A binder for the laminin G-like domain of rat contactin-associated protein like 5-3 faces a problem in two kinds of chemistry. The site presents strand edges, whose backbone amides and carbonyls can accept a partner strand, alongside a mixture of nonpolar and charged side chains. Each group that the binder covers must give up its water and receive suitable contacts in return.

Target sequence: PVSKNTSTSSSAIYTDTVLSKETILLSFVTAQAPTLLLYLNFSTPSFLALLLSRNGSLQILYHLSKGESHMFTVSTENLANRRVHHVKMNRDGTELSIQMDQQLFSYNFPLEAEFLTVRSLILGKVTETLGLDPRVARANSLGFIGCLSSVQYNHIAPLKAALRHASIAPATVQGSLREFSC

Starting binder sequence: EKSYDKWIKFDPKENTVQVELDFDDEKAREKMRAYSIKKLEALLKRARESDDKDEKKEKEIEKLLKEAKKKNVSPEFFLAMFFEIDLLEELL

Here is the predicted structure of the unmutated complex.
């Protein structure tokens, strides 16, 4: 269980920490490539997409500054192999640490990057496709087919919100949410 | 801190196609506020009546309750609050 000290309390989440630090957790199983794993909308036109490329490689595609989108390929391994994969991403300023299963990677965002508060988080398929970056649109085309677990953005758990707090959380579900042994 | 460790299947034919969480839904904010306050008040009562009184946890809950009552709290705040409330319910 979580420690009783207040250092992990949600009050740290309620400050400007999003602008200086972010955490993304996601676990998945899929045989589909390309595919979109997670999509964050920021203030227009900014976004961040976590996706698998045509080869199953984990990629981050984002638009966080004036100008064009950027893409970072985390690993060239094929992750669309029906095995469980775990991704943990931590950003501190412009420095991004990525743990993919037992492997560690790092990335530095451009110094010009502007980190914004998230306006929405999407799993499965982005249904409003007008204006999507072509590479995101390609990964998004069929929608995600597979399983997701342990999805977290900072201290927000989208699947938990949609399942435990469906009547009050601003969660929209197309289809039905149900547990599955993956 | 659990983010939901059960597996959810996404399959366009019969299952989940999309989950979207709207961090800017102002109408949902007021529903989430009311829920959070109700839950936090119940948790505070449980913490105060516990044999294993934990003054830090009582103060944490009181702080969260004060923050939940502020006018300018974003819907994102309440989404994060749900995570903390669920954790506190498991501990108490």
């Amino acid at each position: 269980p979580v420690s009783k000290n207040t250092s992990t309390s949600s009050s740290a989440i309620y400050t400007d920490t999003v602008l200086s630090k972010e955490t993304i957790l996601l676990s998945f199983v899929t045989a589909q490539a390309p595919t979109l794993l997670l999509y964050l909308n920021f203030s227009t036109p900014s976004f961040l997409a976590l996706l698998l490329s045509r080869n199953g490689s984990l990629q981050i595609l984002y638009h966080l500054s004036k100008g064009e989108s950027h893409m970072f390929t985390v690993s060239t391994e094929n992750l669309a192999n029906r095995r469980v994969h775990h991704v943990k991403m931590n950003r501190d300023g412009t420095e991004l640490s990525i743990q993919m299963d037992q492997q560690l990677f790092s990335y530095n965002f451009p110094l010009e990057a502007e980190f914004l508060t998230v306006r929405s988080l999407i799993l499965g398929k982005v249904t409003e496709t007008l204006g999507l970056d072509p590479r995101v649109a390609r990964a998004n085309s069929l929608g995600f087919i597979g399983c997701l677990s342990s999805v977290q953005y900072n201290h927000i758990a989208p699947l938990k919100a949609a399942l435990r707090h469906a009547s009050i959380a601003p969660a929209t579900v197309q289809g039905s949410l149900r547990e599955f042994s993956c | 801190e659990k983010s939901y460790d059960k597996w959810i299947k996404f399959d366009p034919k019969e299952n989940t196609v999309q989950v979207e969480l709207d961090f800017d839904d102002e109408k949902a904010r007021e529903k989430m506020r009311a829920y959070s306050i109700k839950k936090l008040e119940a948790l505070l009562k449980r913490a105060r009546e516990s044999d294993d009184k934990d003054e830090k946890k009582e103060k944490e809950i009181e702080k969260l309750l004060k923050e939940a009552k502020k006018k300018n709290v974003s819907p994102e705040f309440f989404l994060a609050m749900f995570f903390e409330i669920d954790l506190l319910e498991e501990l108490l």

The 92-residue binder lays two strands against the target, with loops and helices adding contacts. All structures and binding outcomes here are computed predictions, and none comes from an assay. Each mutant is made from, and compared with, the best design so far, called the working design.

## Mutant 1: D5N

The binder's loop residue Asp5 hydrogen-bonds through its backbone to the target's Ser149. After D5N removes its charge, the binder likely binds as before. Asn5 keeps the bond, as expected of a main-chain contact, and the starting sequence remains the working design.

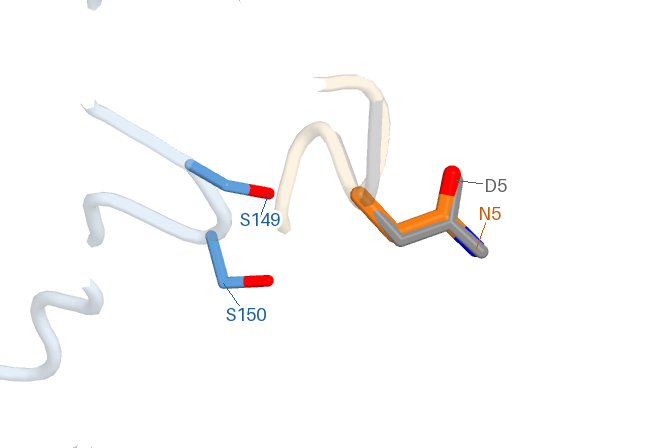
D5N beside the target's Ser149 and Ser150, with the old side chain gray, the new one orange and target residues blue. Each close-up shows one of several predicted models, with close polar atoms joined by dashes; the text goes by what most predictions agree on, which may be fewer bonds.

## Mutant 2: K6L, D22N, L79I

In the binder, Lys6 bonds through its backbone to the target's Ser149 and lies against Glu179. Asp22, on the second strand, pairs with the target's Pro170, while Leu79, on the third helix, touches Ile156 and Pro170. Once these replacements are in the sequence, predicted affinity is far lower. No reliable bound arrangement emerges. Isoleucine branches near the backbone and may fit the helix poorly, but the three effects cannot be separated.

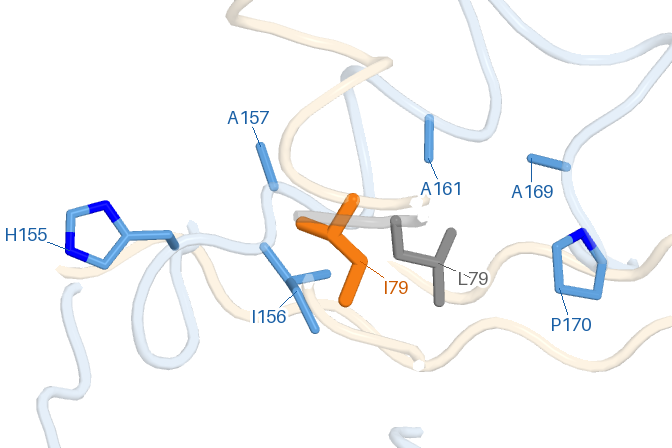
L79I, overlaid on the earlier pose, near the target's Ile156, Ala169 and Pro170.

## Mutant 3: K31F, F82K, F83T

These binder helix residues cover neighboring target surfaces: Lys31 meets Ile168, Phe82 meets His165, Ile168 and Ala169, and Phe83 meets His155. Benchmarked against the working design, the mutant ranks far lower for predicted binding. Its placement is uncertain. Exchanging two aromatic rings for polar groups plausibly weakens nonpolar packing, although Phe31 could also contribute.

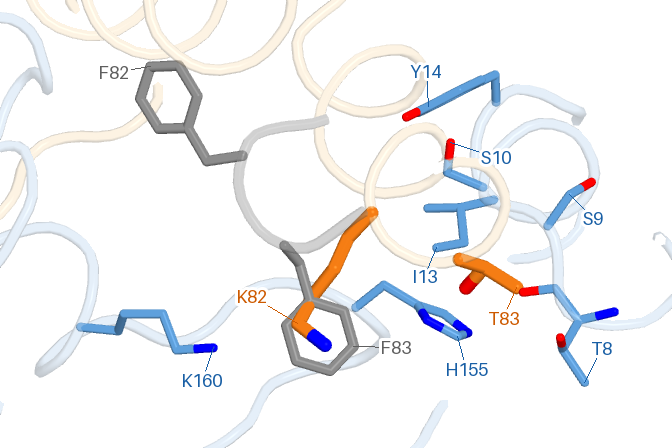
F82K and F83T, overlaid on the earlier pose, with the target's Tyr14, His155 and Lys160.

## Mutant 4: Q18S, E60D, E62K

The binder's Gln18, on the second strand, rests on the target's Ile122 and Gln174 and hydrogen-bonds to Lys125, Thr127 and Gln174. Glu60 and Glu62, on the second helix, make no lasting target contact. Judged against the working design, the mutant's modelled hold is firmer.

Ser18 retains backbone pairing with the target's Gln174 and lies against Lys125. Nearby, the binder's Glu20 gains a hydrogen bond to the target's Ser120, and Leu21 reaches Ala161. A smaller side chain may let the strand settle, though the helix replacements could matter despite making no contact. All three are carried forward.

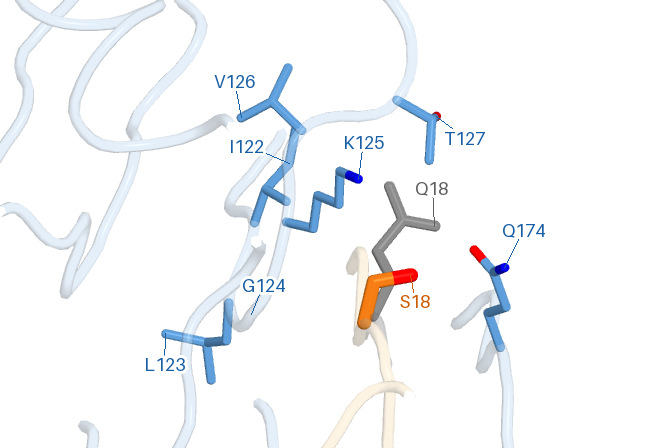
Q18S among the target's Ile122, Lys125, Thr127 and Gln174.

## Mutant 5: K63Q

Lys63, on the binder's second helix, has no persistent partner on the target. K63Q probably makes no difference to predicted binding. Gln63 only grazes the target's Ser7, so its chemistry likely counts for little at the interface. Lys63 stays.

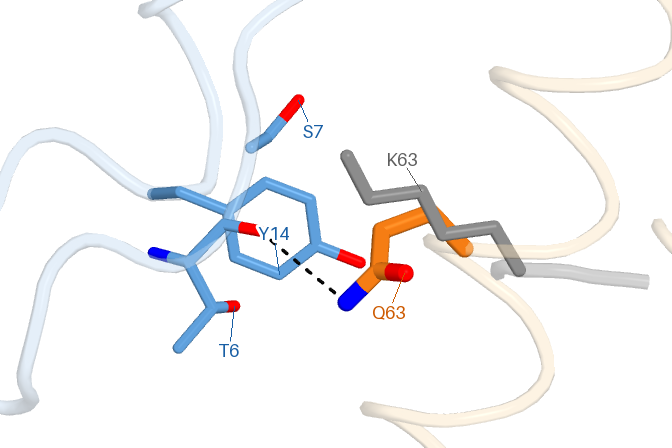
K63Q near the target's Thr6, Ser7 and Tyr14.

## Mutant 6: I8E, N15H, E20G

The binder's first-strand Ile8 pairs with the target's Leu148 and contacts Leu159 and Leu177. On the second strand, Asn15 pairs with the target's Ser176, and Glu20 pairs with Thr172 while touching Ser120 and Ile122. Together, the replacements are predicted to make a far looser binder.

Glu8 loses its pairing and leucine contacts, His15 has no steady partner, and Gly20 keeps only backbone pairing. A carboxylate is costly to bury among leucines, and glycine makes strands more flexible; either could contribute.

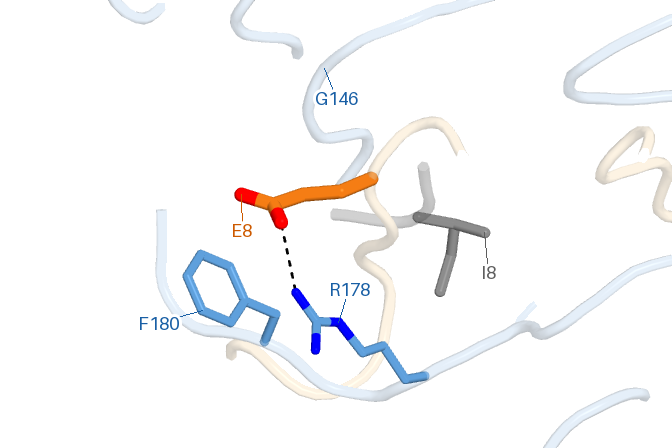
I8E with the target's Gly146, Arg178 and Phe180, the old binder overlaid on the new pose.

## Mutant 7: V19I, L21R, L79I

The binder's Val19 and Leu21 pair with the target's Leu123 and Leu121, respectively. Leu21 also nestles among the target's Pro158, Ala161, Pro170 and Ala171, and Leu79 contacts Ile156 and Pro170. After these replacements, the binder likely binds far more loosely. No dependable pose is found. Arginine's charge seems ill suited to that nonpolar hollow, but L79I, shared with mutant 2, is also suspect.

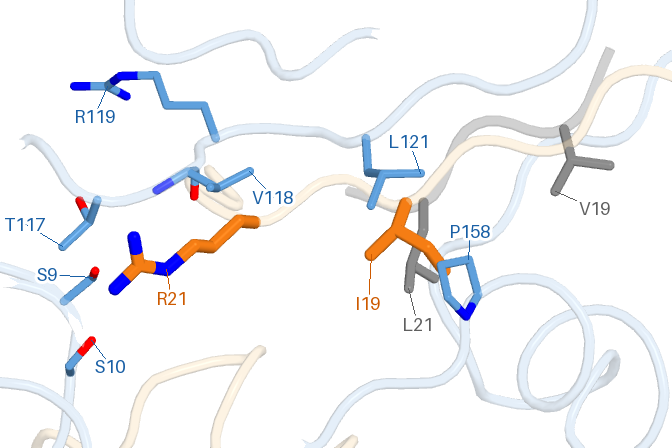
L21R and V19I, overlaid on the earlier pose, near the target's Val118, Arg119, Leu121 and Pro158.

## Mutant 8: K6P, I8T, F23D

Binder Lys6 bonds to the target's Ser149 and touches Glu179 and Phe180, while Ile8 contacts Leu159 and Leu177. Binder loop residue Phe23 pairs with the target's Arg119 and fits among Val118, Leu121, Tyr153 and Ile156. With all three replaced, expected affinity is lower.

The binder shifts. Pro6, which has no amide hydrogen, loses the Ser149 bond, Thr8 loses Leu159, and Asp23 makes no stable contact. Reduced nonpolar burial is a likely contributor.

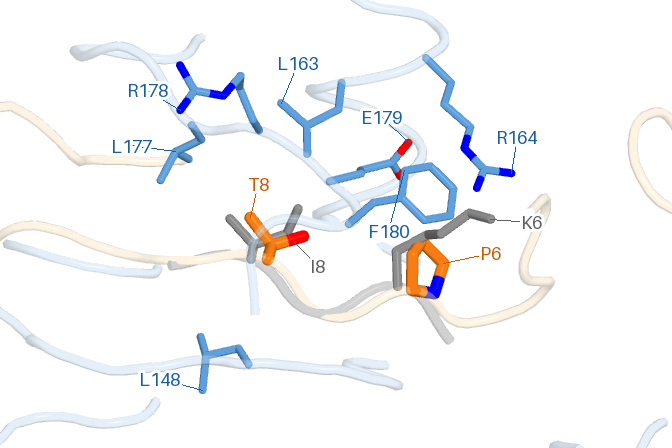
I8T and K6P with the target's Leu148, Leu177, Glu179 and Phe180.

## Mutant 9: F83N

In the working design, the binder's Phe83 lies against the target's Ile156, Ala157 and Lys160. The F83N mutant ranks about equally for predicted binding. Asn83 hydrogen-bonds to Lys160, perhaps offsetting the lost packing. The ring appears dispensable here, but the replacement is not adopted.

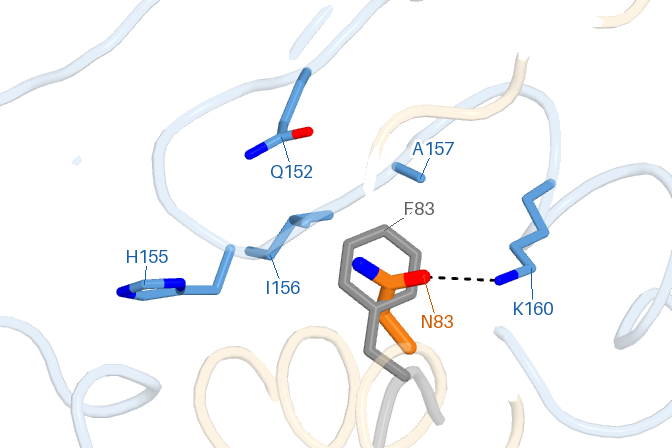
F83N beside the target's Ile156, Ala157 and Lys160.

## Mutant 10: S3D

Ser3, near the binder's amino terminus, has no steady target contact in the working design. The S3D mutant's computed hold is neither firmer nor looser. Asp3 also finds no partner, so its charge probably remains in water. Ser3 is retained.

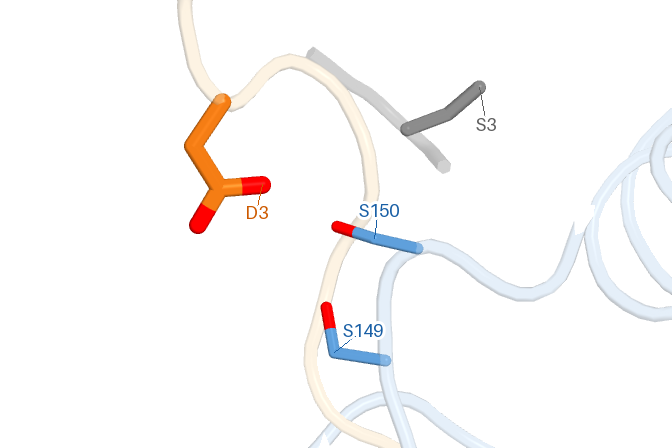
S3D near the target's Ser149 and Ser150, the old binder overlaid on the new pose.

## Mutant 11: V17S

The binder's Val17 pairs with and rests on the target's Gln174. V17S is probably a wash for predicted binding. Ser17 instead touches the target's Gly175 and Leu177 and hydrogen-bonds to the backbone of Ser176. The new contacts may balance those lost, and Val17 stays.

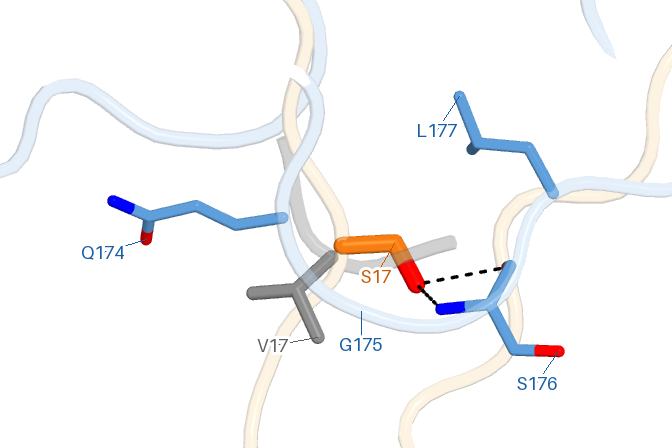
V17S along the target's Gln174, Gly175, Ser176 and Leu177.

## Mutant 12: D5E, Y35V, F83Q

Binder Asp5 bonds to the target's Ser149, first-helix Tyr35 touches Ile168, and Phe83 contacts Ile156, Ala157 and Lys160. These replacements likely make the binder far looser than the working design.

Val35 still reaches Ile168, whereas Glu5 and Gln83 merely brush the target. The binder's Leu21 also loses the target's Ala161 and Pro170. Since positions 5 and 83 each tolerated another replacement, the contacts identify no single cause.

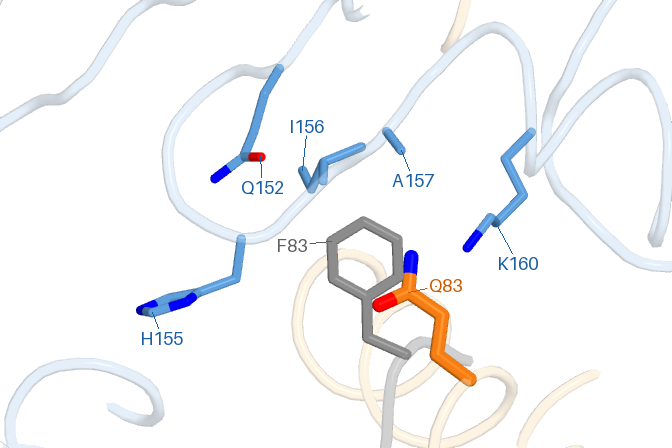
F83Q near the target's His155, Ala157 and Lys160.

## Mutant 13: F23I

The binder's Phe23 sits among the target's Val118, Arg119, Leu121, Tyr153 and Ile156. After F23I alone, the binder likely binds far more loosely. Ile23 leaves this pocket and only skims the target's Pro170, while binder residues 16 and 17 lose hydrogen bonds to the target. Nonpolar character is apparently insufficient: the pocket seems to need the reach and flat face of a ring.

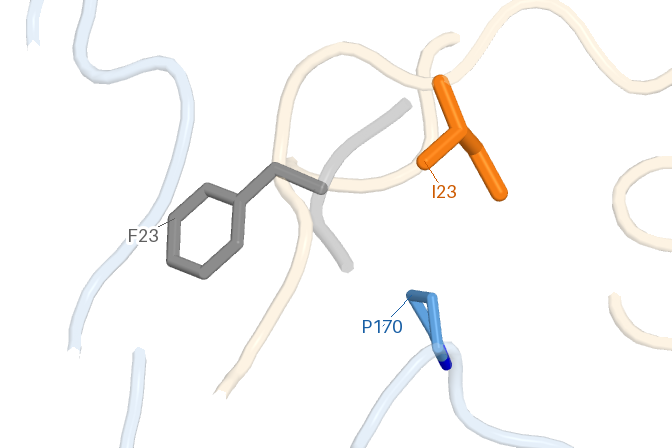
F23I and the target's Pro170, the old binder overlaid on the new pose.

## Mutant 14: F10M, F23I, A28E

On the binder's first strand, Phe10 pairs with the target's Gly146 and contacts Leu123, Gly124, Phe144 and Leu148. Phe23 occupies its pocket, and first-helix Ala28 touches the target's Pro170. Once all three are replaced, predicted affinity is lower.

Met10 loses Leu123 and Gly124, and Glu28 still touches Pro170. This time Ile23 keeps the pairing with the target's Arg119 and reaches Val118 and Ile156, but misses Leu121 and Tyr153. That partial fit may explain why the loss is milder than with F23I alone.

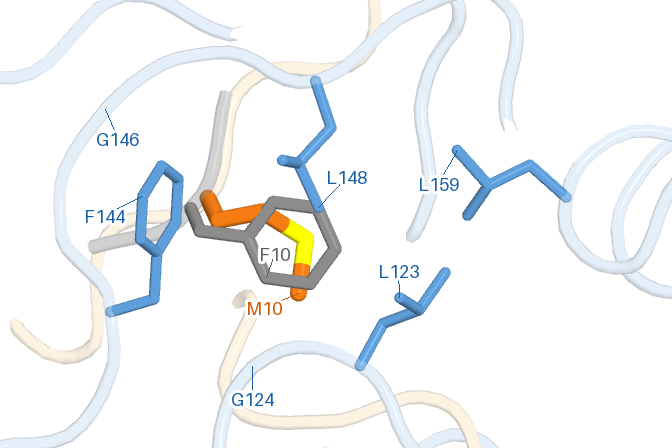
F10M among the target's Leu123, Gly124, Phe144 and Leu148.

## Mutant 15: V19I

The binder's Val19 pairs with the target's Leu123. Against the working design, V19I ranks about equally for predicted binding. Ile19 keeps the pairing and reaches the target's Ala162 and Leu177, so the extra carbon seems to fit without benefit. This points to L21R or L79I as the likelier problem in mutant 7. Val19 remains.

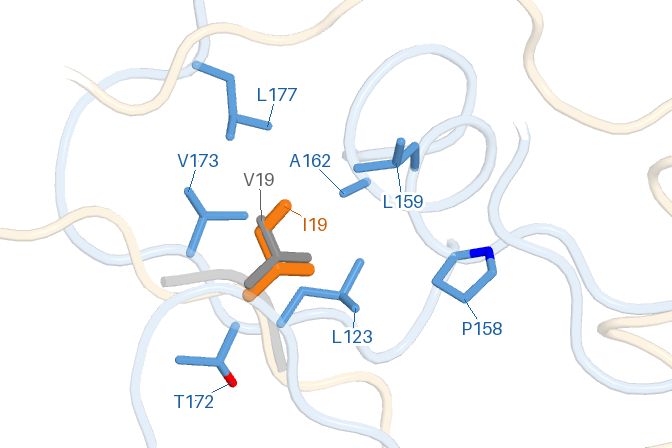
V19I with the target's Leu123, Ala162 and Leu177.

## Mutant 16: K6S

The binder's Lys6 bonds through its backbone to the target's Ser149 and lies against Glu179 and Phe180. With K6S, the modelled hold is firmer. Ser6 preserves the backbone bond and adds a hydrogen bond to Glu179. Lysine formed no salt bridge with that carboxylate, and a short hydroxyl probably engages it with less loss of flexibility. K6S joins the working design.

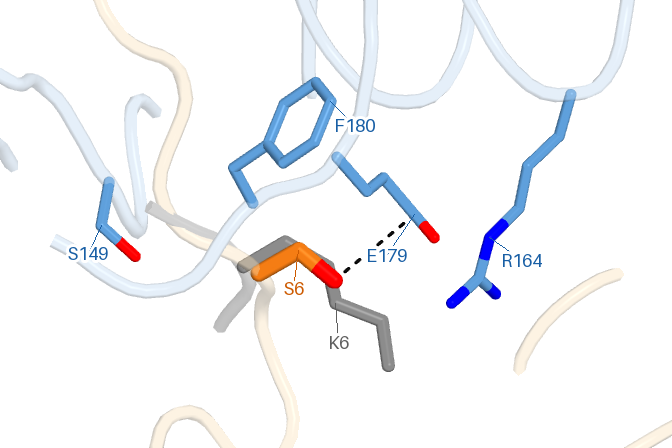
K6S beside the target's Ser149, Glu179 and Phe180.

## Mutant 17: P12S, E20S, D86K

Binder loop residue Pro12 rests on the target's Ile145, Glu20 contacts Ser120 and Ile122, and third-helix Asp86 hydrogen-bonds to His165. Replacing them probably impairs binding severely.

The pose moves. Ser12 and Lys86 scarcely touch the target, and Ser20 keeps only its backbone pairing with the target's Thr172. A more flexible loop, lost strand packing and a reversed charge could each contribute.

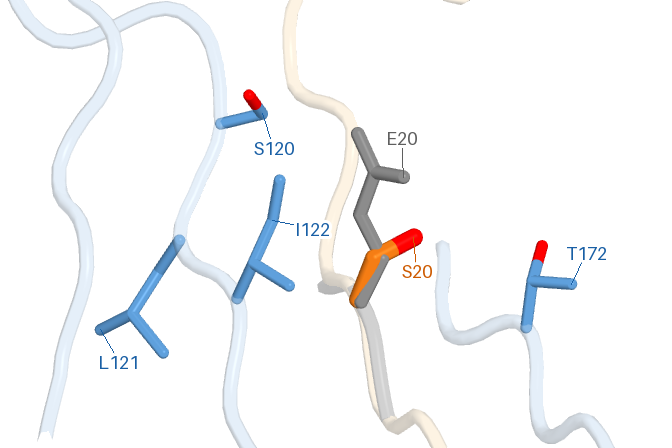
E20S near the target's Ser120, Ile122 and Thr172.

## Mutant 18: E14K, A80I, F83N

The binder's loop residue Glu14 has no steady partner. On the third helix, Ala80 touches the target's His155, and Phe83 now meets Gln152 and His155. These replacements are predicted to make a far looser binder.

Lys14 grazes the target's Ser176, Ile80 still contacts His155, and Asn83 bonds to Lys160. Because F83N alone was tolerated in an earlier working design, added bulk at 80 or reversed charge at 14 is more suspect, though the contacts do not settle the matter.

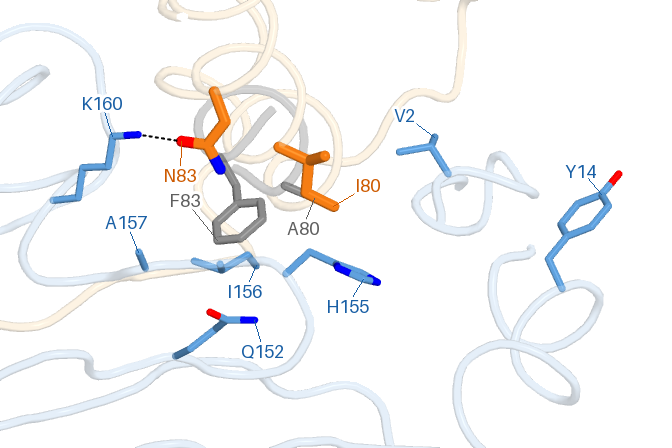
A80I and F83N with the target's Tyr14, Gln152, His155 and Lys160.

## What the target asks of a binder

The best design overall is mutant 16, carrying K6S, Q18S, E60D and E62K. It is predicted to bind far better than the starting design, with a confidently modelled interface.

Final binder sequence: EKSYDSWIKFDPKENTVSVELDFDDEKAREKMRAYSIKKLEALLKRARESDDKDEKKEKDIKKLLKEAKKKNVSPEFFLAMFFEIDLLEELL

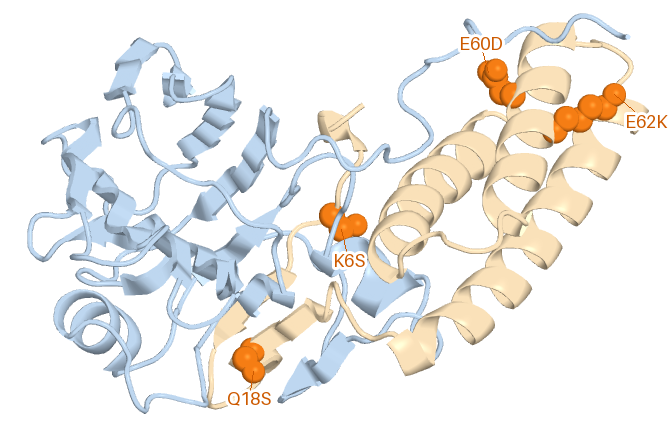
The final complex, with the target pale blue, the binder pale orange and side chains that differ from the start as orange spheres.

The predictions favor backbone pairing along both binder strands, supported by well-fitted nonpolar side chains. The clearest preference is for the ring of Phe23 beside the target's Leu121 and Tyr153. The binder's Ile8, Phe10, Leu21 and Leu79 also appear worth keeping, although they were replaced only in combination. Binder Trp7, never varied, packs broadly around the target's Phe28 and Cys147.

Among polar contacts, the predictions favor serine at binder position 6, facing the target's Glu179, and, less certainly, at 18. They also support retaining the binder's Glu20 beside the target's Ser120, and Asp86 beside His165. Binder positions 3, 5, 17, 19, 63 and 83 each tolerate the single replacement tried. The changes to avoid are those that put charge into nonpolar pockets, shrink the aromatic side chain at 23, or disturb strand pairing.